The surface covered by this binder consists of a short strand and the turn before it, a long proline-containing loop, and neighbouring residues from later in the chain. It belongs to an RHS-family protein from Bacillales, of which the sequence here may be a single domain. All structures and outcomes below were computed, and none was measured in an assay.

Target sequence: MEDFTKEILETKPMNSPLPKKWYDKGGKISIDSDGTWTYTNKSGVSVRYPDGFPDFTPFMHPNVKPVKIEIQSPKNNPKDFENANKEAKLTKDTDPPIIDIRRPPEGYTWHHHQDGKTMMLVDEDIHREFRHIGGQSKVNGKNK

Starting design, a 63-residue helical minibinder: NLEAIFRELTKYYSAYDLFKIIRRRGIEAGGEDPDLLELLKISQKVAYEQRMKVHGEFFGLNQ

Modelled complex:
């Protein structure tokens, strides 16, 4: 049932985990009739990849709407976090609170939406798990 | 039914906050409790709905 043809594997979302490593961790993968991949981890958490990008909408902080900023990354990623925190009006006294204006609130991260201008405050662990390419570079992580 | 109960709870807690609790309880139960697995699916669906109301408004999808 997990036999992915070469043709199907060529439709893998670019920003998704490697299927073999995902299954090795007890995960599952499904592809719906419109070609959208869904990765489900061992504990039952699912992320859909419409148009090849992960949709973290279910995992956004409940009190923080998406914000639009002038993206400074890759040159100045902490500036993007600072601008997102400010645009979302987060302080040490809000829910969520921030400790450092140049960092996301604890337990979350600012996800760069594929539109190139929107930031979404998303569960840090889920964002890391489903945006990672399965640690492939880390396994071979030495330079030549 | 489980979904109706879950949606009633979202009057007091966000669907995402409930998702976190259900996920933790499911892991503690060994990951095979069918009611917790079903509630986990429900929580993700409802969290998506709640965020799409907010997300759609932000992108003009409520028009």
């Amino acid at each position: 049932m997990e036999d992915f043809t070469k043709e199907i594997l060529e439709t893998k979302p670019m920003n998704s985990p490697l299927p073999k490593k995902w299954y090795d961790k007890g995960g599952k993968i499904s592809i719906d009739s419109d070609g959208t991949w869904t990765y489900t981890n061992k504990s039952g958490v699912s992320v859909r990849y419409p148009d090849g990008f992960p949709d973290f909408t279910p995992f956004m902080h409940p009190n923080v709407k998406p914000v639009k900023i002038e993206i400074q990354s890759p040159k100045n990623n902490p500036k993007d976090f600072e601008n997102a925190n400010k645009e979302a009006k987060l302080t040490k006294d809000t829910d969520p609170p921030i400790i450092d204006i140049r960092r996301p609130p604890e337990g979350y991260t600012w996800h760069h939406h594929q539109d190139g201008k929107t930031m979404m405050l998303v569960d840090e662990d889920i964002h890391r798990e489903f945006r990672h390419i399965g640690g492939q570079s880390k396994v071979n992580g030495k330079n030549k | 039914n489980l979904e109706a109960i879950f949606r009633e709870l979202t009057k007091y807690y966000s669907a995402y906050d409930l998702f976190k609790i259900i996920r933790r309880r499911g892991i503690e139960a060994g990951g095979e409790d069918p009611d917790l697995l079903e509630l986990l699916k429900i929580s993700q669906k409802v969290a998506y709905e709640q965020r799409m109301k907010v997300h759609g408004e932000f992108f003009g999808l409520n028009q």

In the starting model, the binder's second helix laid Tyr16 and Phe19 against target Phe59. Its third helix ran from target Gly44 along the long loop, Thr57 to Pro66. Each mutant was made from the running best and compared with it.

Phenylalanine in place of Ala47, in the binder's third helix, came out far behind in the prediction. The alanine had rested on target Pro58, and the mutant had no reliable pose. A rigid ring was probably too much for that space.

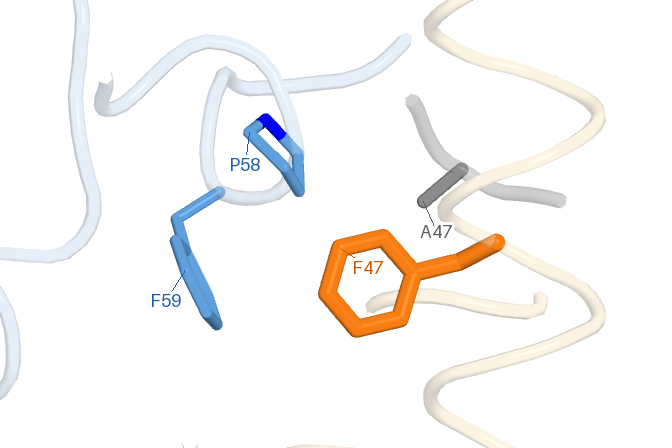
Phenylalanine in place of Ala47 near target Pro58 and Phe59, with the old side chain gray, the new one orange and target residues blue. Throughout, dashed lines are the polar contacts of just the one model drawn; the description keeps to bonds found in a majority of the models.

With proline in place of Leu40 and histidine in place of Glu57, predicted affinity decreased sharply. Leu40 had lain against target Gly44, while Glu57 had no regular partner. No dependable complex emerged. Proline may have disrupted the third helix, though the two replacements were not separated.

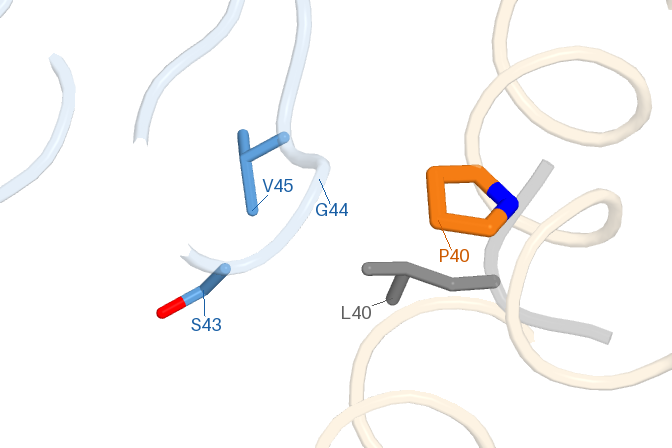
Proline in place of Leu40, beside target Ser43, Gly44 and Val45.

Asparagine in place of Arg51 outperformed the starting design in silico and became the running best. The arginine had reached across target Thr57 and Met60 to Pro62, hydrogen-bonding to the backbone of Pro62 and Val64. Asparagine still touched Thr57 and Met60 but bonded to the Thr57 backbone, and binder Met52 gained contact with that threonine. A short amide may have let the helix settle more comfortably against the loop.

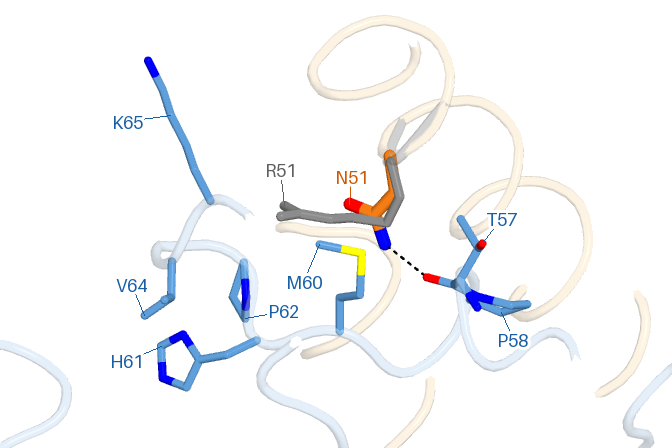
Asparagine in place of Arg51, with the target loop including Thr57, Met60, Pro62 and Val64.

Tyrosine in place of the binder's Phe59 left predicted affinity about unchanged and was not kept. Near the end of the third helix, the phenylalanine had touched target Pro66, His113 and Met120, whereas tyrosine hydrogen-bonded to His113. Binder Ile27 gained target Ser43, and binder Gln44 lost target Val45. The polar contact apparently made up for the lost packing and no more.

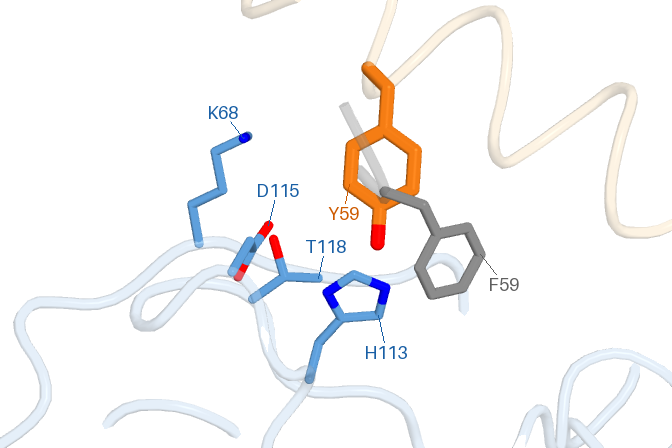
Tyrosine in place of binder Phe59 near target His113, Asp115 and Thr118, with the old binder laid onto the new pose.

The modelled interaction got stronger with leucine in place of Gly26 and methionine in place of Leu40, and both were carried forward. Gly26, in the second helix, had made no lasting contact, but leucine reached target Ser43. Methionine retained the contact with target Gly44 and added Val45. Fuller coverage of this turn and strand may explain the gain, which belonged to the pair.

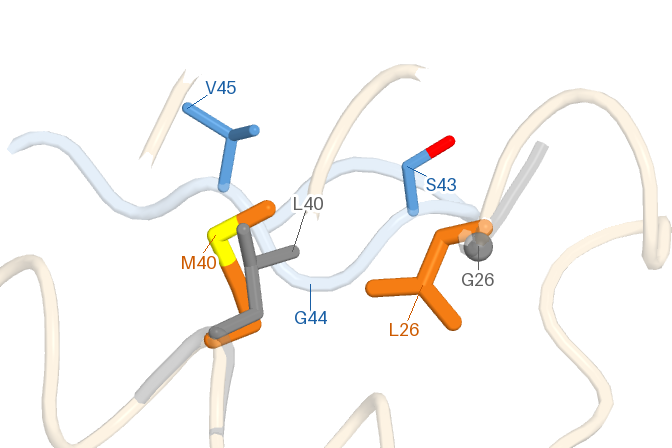
Leucine in place of Gly26 and methionine in place of Leu40, around target Ser43, Gly44 and Val45.

A mutant with methionine in place of Ala47 was roughly level by the score, so alanine stayed. Methionine extended the contact from target Pro58 to Phe59, and binder Asn51 and Val54 made new hydrogen bonds to the long loop. However, binder Ser14 left target Pro62, and Tyr16 left both Pro62 and Phe59. The flexible chain seemed to fit, with gains and losses cancelling.

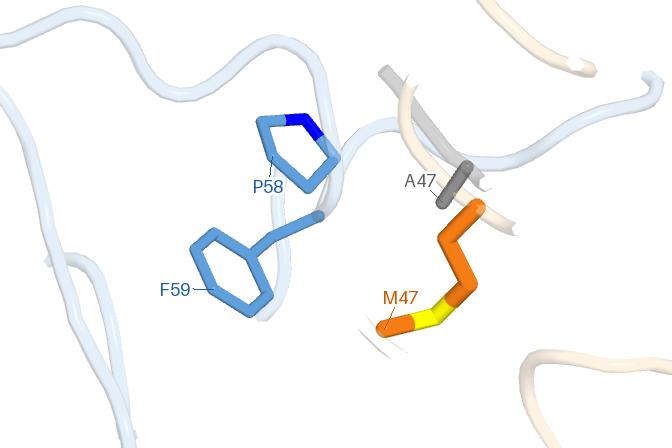
Methionine in place of Ala47, next to target Pro58 and Phe59.

Valine in place of Ala47 was far inferior by the score. It only grazed target Pro58, on which alanine had sat. Binder Asn51 gained a bond to the Pro58 backbone, but Ser14 and Tyr16 lost target Pro62, and Tyr16 also lost Tyr108. Since the longer methionine was tolerated, the likely trouble was branching close to the backbone, which also suits a helix poorly.

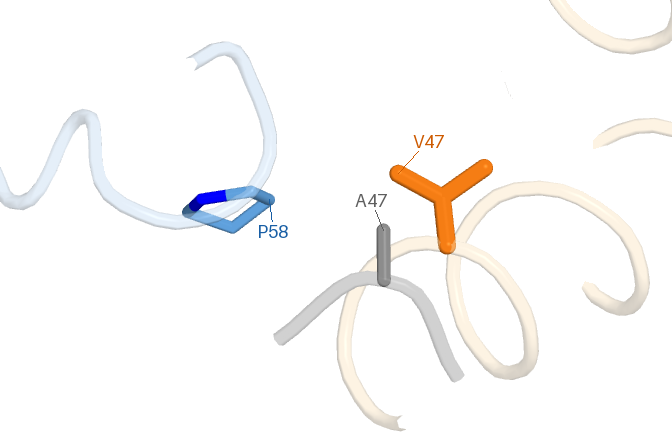
Valine in place of Ala47, facing target Pro58.

Glutamine in place of Ile27, together with asparagine in place of Met40, underperformed badly in silico. Position 27 merely brushed target Ser43 before and after. Asparagine exchanged methionine's packing on target Gly44 and Val45 for hydrogen bonds to the Ser43 and Gly44 backbone, and binder Arg23 lost Val45. Those bonds may have been poor compensation for uncovering a hydrophobic spot.

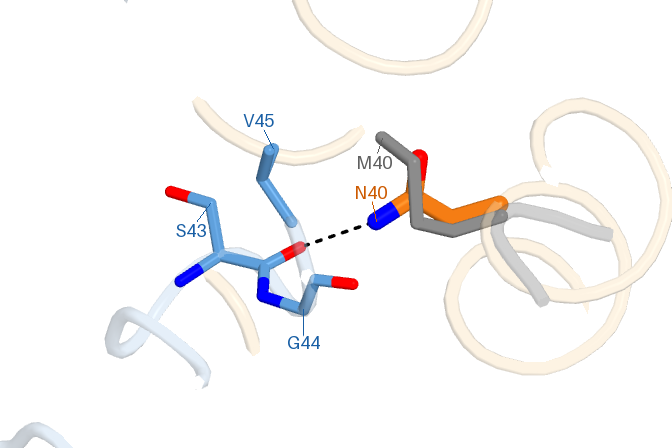
Asparagine in place of Met40, beside target Ser43, Gly44 and Val45.

Predicted affinity fell steeply with methionine in place of Tyr16 and leucine in place of Met40. Methionine kept tyrosine's contacts with target Phe59, Tyr108 and Asp123, but lost Pro62 and the hydrogen bond to Asp123. Leucine added target Ser43 to Gly44 and Val45. The salt bridge to Asp123 passed from binder Arg23 to Lys20, and binder Phe59 came off target Pro66 and His113. These scattered shifts did not clearly account for so large a drop.

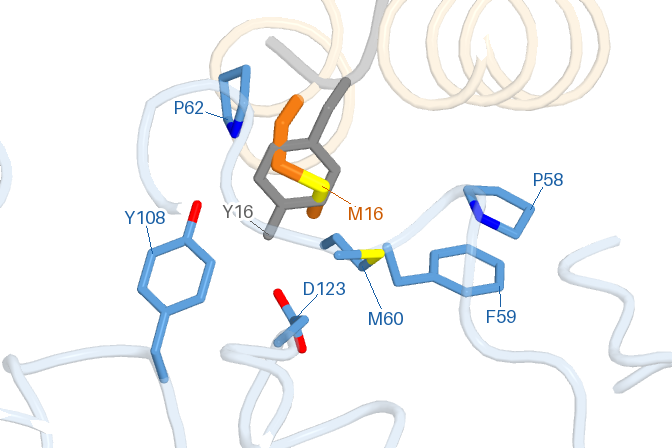
Methionine in place of Tyr16, among target Phe59, Pro62, Tyr108 and Asp123.

Aspartate in place of Tyr48 and histidine in place of the binder's Phe59 made the modelled interaction weaker. Tyr48 had covered target Thr57 and Pro58, while aspartate kept only Pro58 and brought its negative charge near target Asp55. Histidine held none of phenylalanine's contacts with target Pro66, His113 and Met120. Repulsion, lost packing or both could have been responsible.

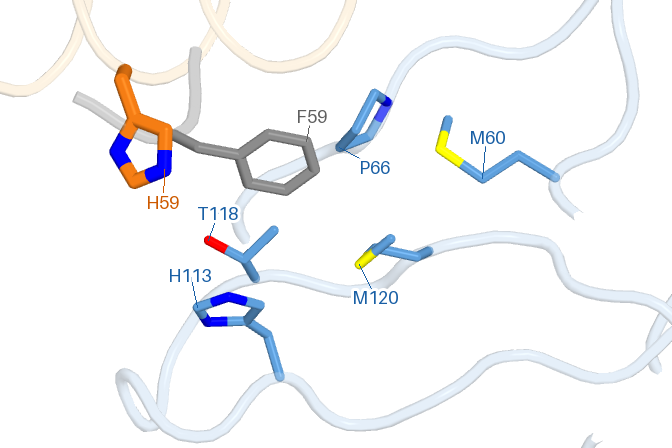
Histidine in place of binder Phe59, near target Pro66, His113 and Met120.

With glutamine in place of His55 and tyrosine in place of Phe58, the prediction hardly moved, and neither was kept. His55 had touched target Met60, Lys65 and Pro66. Glutamine retained Met60 and hydrogen-bonded to Thr57. Tyrosine stayed on target Pro66, added Val67 and bonded to Thr118, while binder Phe59 lost Pro66 and Met120. This end of the helix seemed able to trade partners at little cost.

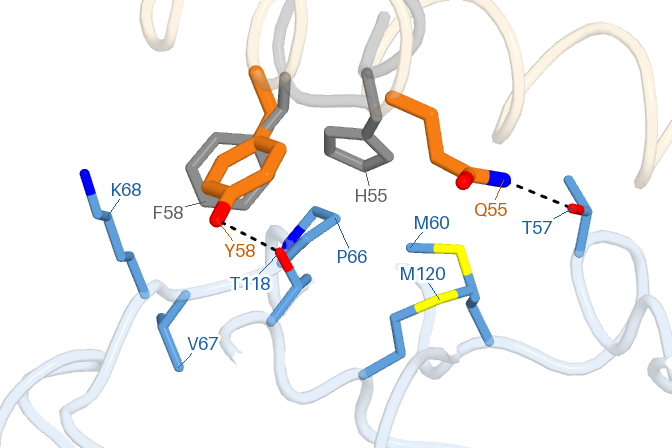
Glutamine in place of His55 and tyrosine in place of Phe58, with target Thr57, Met60, Pro66, Val67 and Thr118.

Alanine in place of Phe19 caused a large decrease in predicted affinity. The ring had projected from the second helix onto target Val45, Phe59 and Ile126, and without it the binder could not be placed with confidence. As this was a lone replacement, it was good evidence that the ring anchored the binder on that hydrophobic patch.

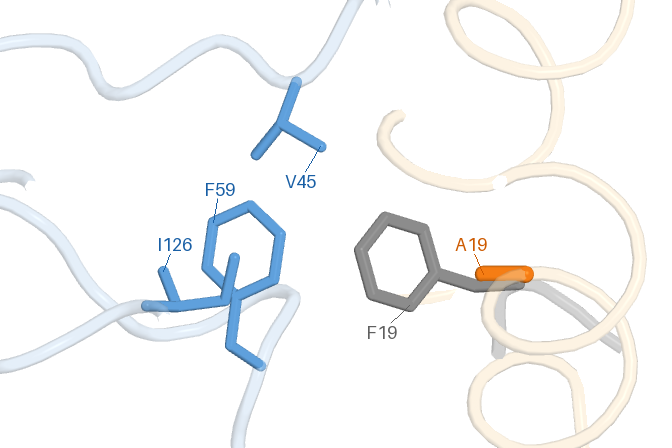
Alanine in place of Phe19, opposite target Val45, Phe59 and Ile126.

Arginine in place of Met52 and isoleucine in place of His55 performed about like the running best in silico, and were set aside. Arginine scarcely reached target Thr57, which methionine had covered. Isoleucine touched Thr57 and Met60 but gave up histidine's contacts with Lys65 and Pro66. Binder Asn51 and Val54 picked up Thr57 and Lys65, perhaps offsetting these losses and others at binder Arg23 and Phe59.

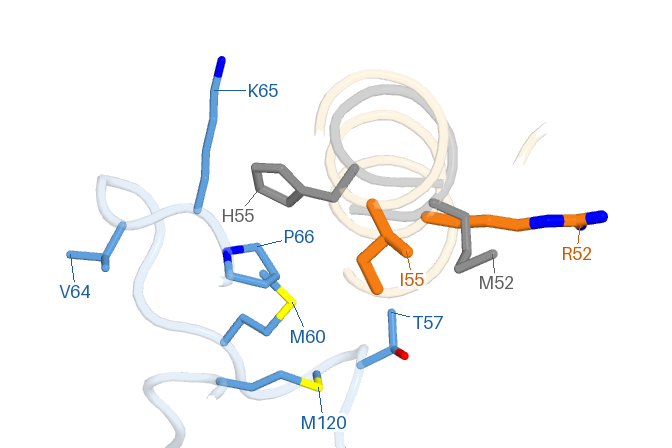
Arginine in place of Met52 and isoleucine in place of His55, along target Thr57, Met60, Lys65 and Pro66.

The mutant with arginine in place of Tyr16 and glutamate in place of Asn51 fell far behind in the prediction. Its pose was too uncertain to interpret. Tyr16 had lain on target Phe59, Pro62 and Tyr108, and Asn51 had bonded to the Thr57 backbone. A charge might suit the first site poorly, and glutamate cannot donate a hydrogen bond as asparagine does, but either could have done the damage.

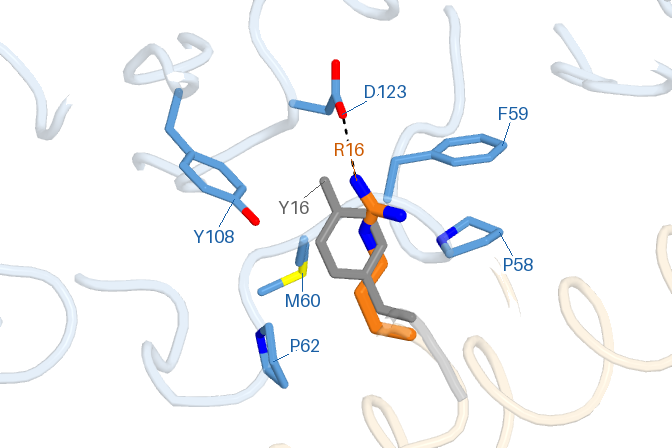
Arginine in place of Tyr16, near target Phe59, Pro62, Tyr108 and Asp123.

Valine in place of Leu37 and leucine in place of Met40 proved inferior by the score. Leu37 had just skimmed target Ser43 and Gly44, and valine made no consistent contact. Leucine at 40 kept Gly44 but lost Val45. Binder Leu26 also left Ser43, and Arg23 lost its salt bridge to target Asp123, suggesting a looser fit around the turn.

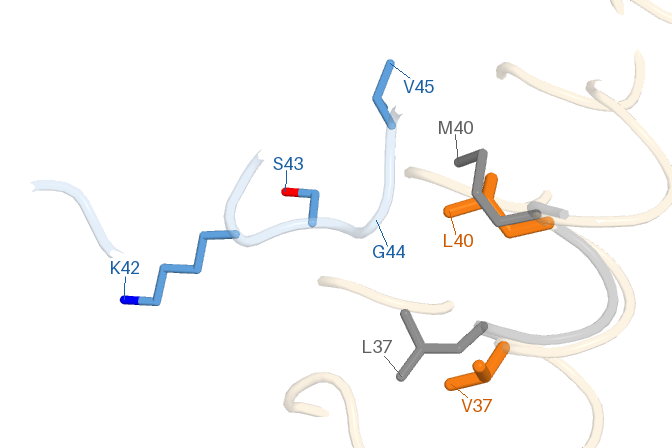
Valine in place of Leu37 and leucine in place of Met40, by target Lys42, Ser43, Gly44 and Val45.

The modelled interaction became much weaker with lysine in place of Leu26 and asparagine in place of Gln44. Leu26 had touched target Ser43. Gln44 had hydrogen-bonded to the backbone of target Gly44 and Ser46 while lying against Val45 and Phe59. No trustworthy pose remained. Asparagine, a carbon shorter, may have failed to reach the strand, although the lysine could also have contributed.

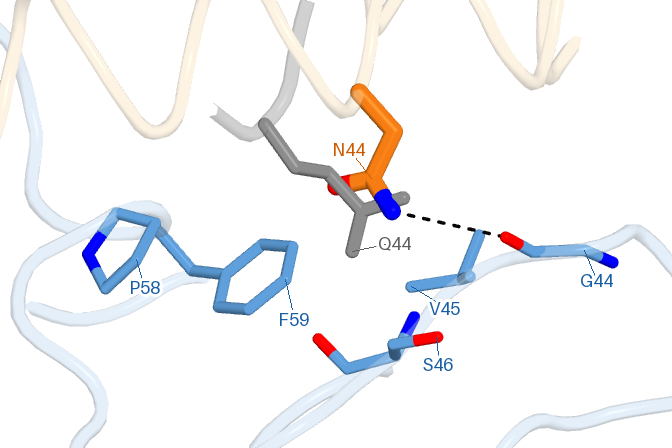
Asparagine in place of Gln44, facing target Gly44, Val45, Ser46 and Phe59.

Tyrosine in place of Phe19 and tyrosine in place of Asn51 together underperformed by a wide margin in silico. The model found no convincing arrangement. One replacement added a hydroxyl where phenylalanine had met target Val45, Phe59 and Ile126, and the other put a ring where asparagine had fitted against Thr57 and Met60. Either a buried polar group or crowding could explain the result.

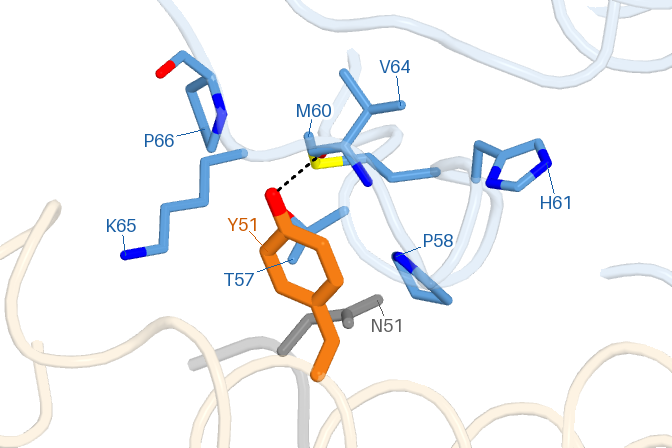
Tyrosine in place of Asn51, against the target loop including Thr57, Pro58 and Met60.

With leucine in place of Tyr16 and phenylalanine in place of Leu26, predicted affinity increased, and this mutant became the running best. Leucine stayed on target Phe59 and Tyr108 but gave up Pro62 and Asp123, while phenylalanine kept the contact with target Ser43. Binder Lys20 took over the Asp123 salt bridge from Arg23, and Asn51 gained packing on Thr57 and a bond to the Met60 backbone. Binder Ser14 lost Pro62, and Met40 lost Val45. The binder may have seated better overall, but neither replacement could be credited alone.

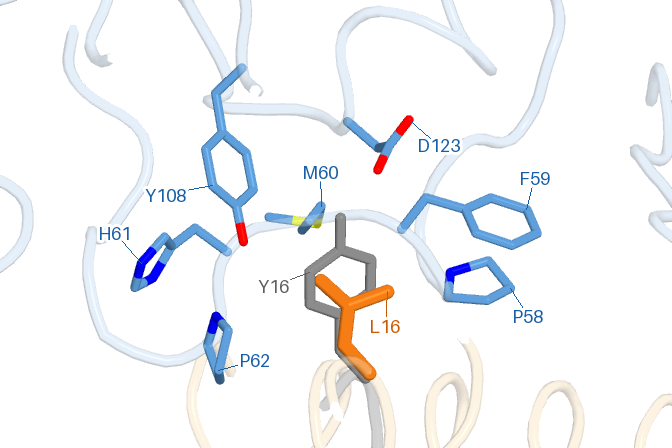
Leucine in place of Tyr16, among target Phe59, Pro62, Tyr108 and Asp123.

Tyrosine in place of Leu16, combined with methionine in place of Ala47, was greatly inferior by the score. Tyrosine regained its hydrogen bond to target Asp123 and kept Tyr108, but lost leucine's contact with target Phe59, which methionine now touched along with Pro58. Binder Lys20 lost its bonds to Tyr108 and Asp123, and Asn51 its bond to the Met60 backbone. These residues had been tolerated together when position 26 was leucine, so their effect apparently depended on context.

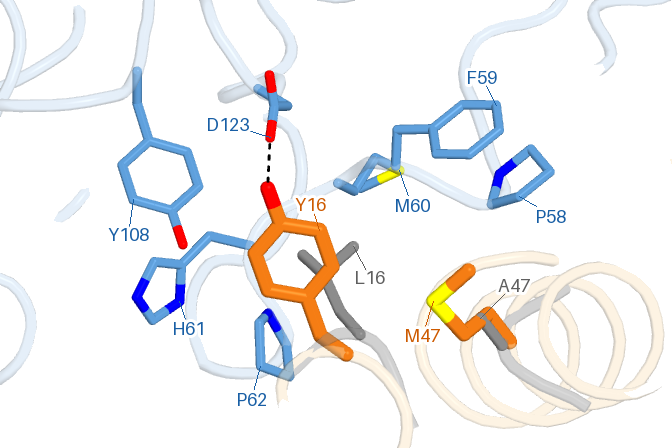
Tyrosine in place of Leu16 and methionine in place of Ala47, around target Pro58, Phe59, Tyr108 and Asp123.

The best design overall therefore carried leucine in place of Tyr16, phenylalanine in place of Gly26, methionine in place of Leu40 and asparagine in place of Arg51. It came out far ahead of the start in the prediction, with a confidently modelled interface.

Final design: NLEAIFRELTKYYSALDLFKIIRRRFIEAGGEDPDLLELMKISQKVAYEQNMKVHGEFFGLNQ

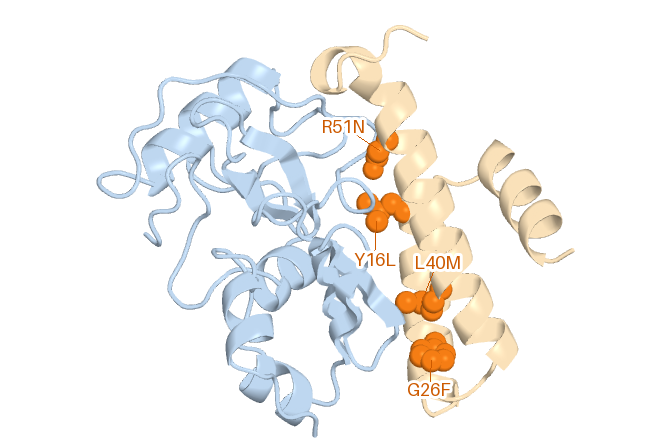
The whole final complex, with the target pale blue, the binder pale orange and side chains that differ from the start as orange spheres.

The predictions favored a binder that covered the target's hydrophobic patch and hydrogen-bonded to the backbone beside it. That meant phenylalanine at binder position 19 on target Val45, Phe59 and Ile126, and glutamine at 44 reaching the Gly44 and Ser46 backbone. Position 47 was best left as alanine over target Pro58, with tyrosine at 48 beside it and asparagine at 51 bonding to the backbone of Thr57, Pro58 and Met60. The best model also had leucine at 16 against target Phe59 and Tyr108, lysine at 20 paired with Asp123, and a large hydrophobic residue at 26 over Ser43. Methionine at 40 was retained, though it was not among the final contacts. Positions 52, 55, 58 and 59 covered more of the long loop and its neighbours and accepted several alternatives.

The clearest things to avoid, by these predictions, were removing the ring at 19 and putting a ring or a beta-branched residue at 47. Paired replacements also cautioned, less firmly, against proline or asparagine at 40, a shorter amide at 44, an acid at 48 near target Asp55, glutamate or tyrosine at 51, and positive charge at 16 or 26.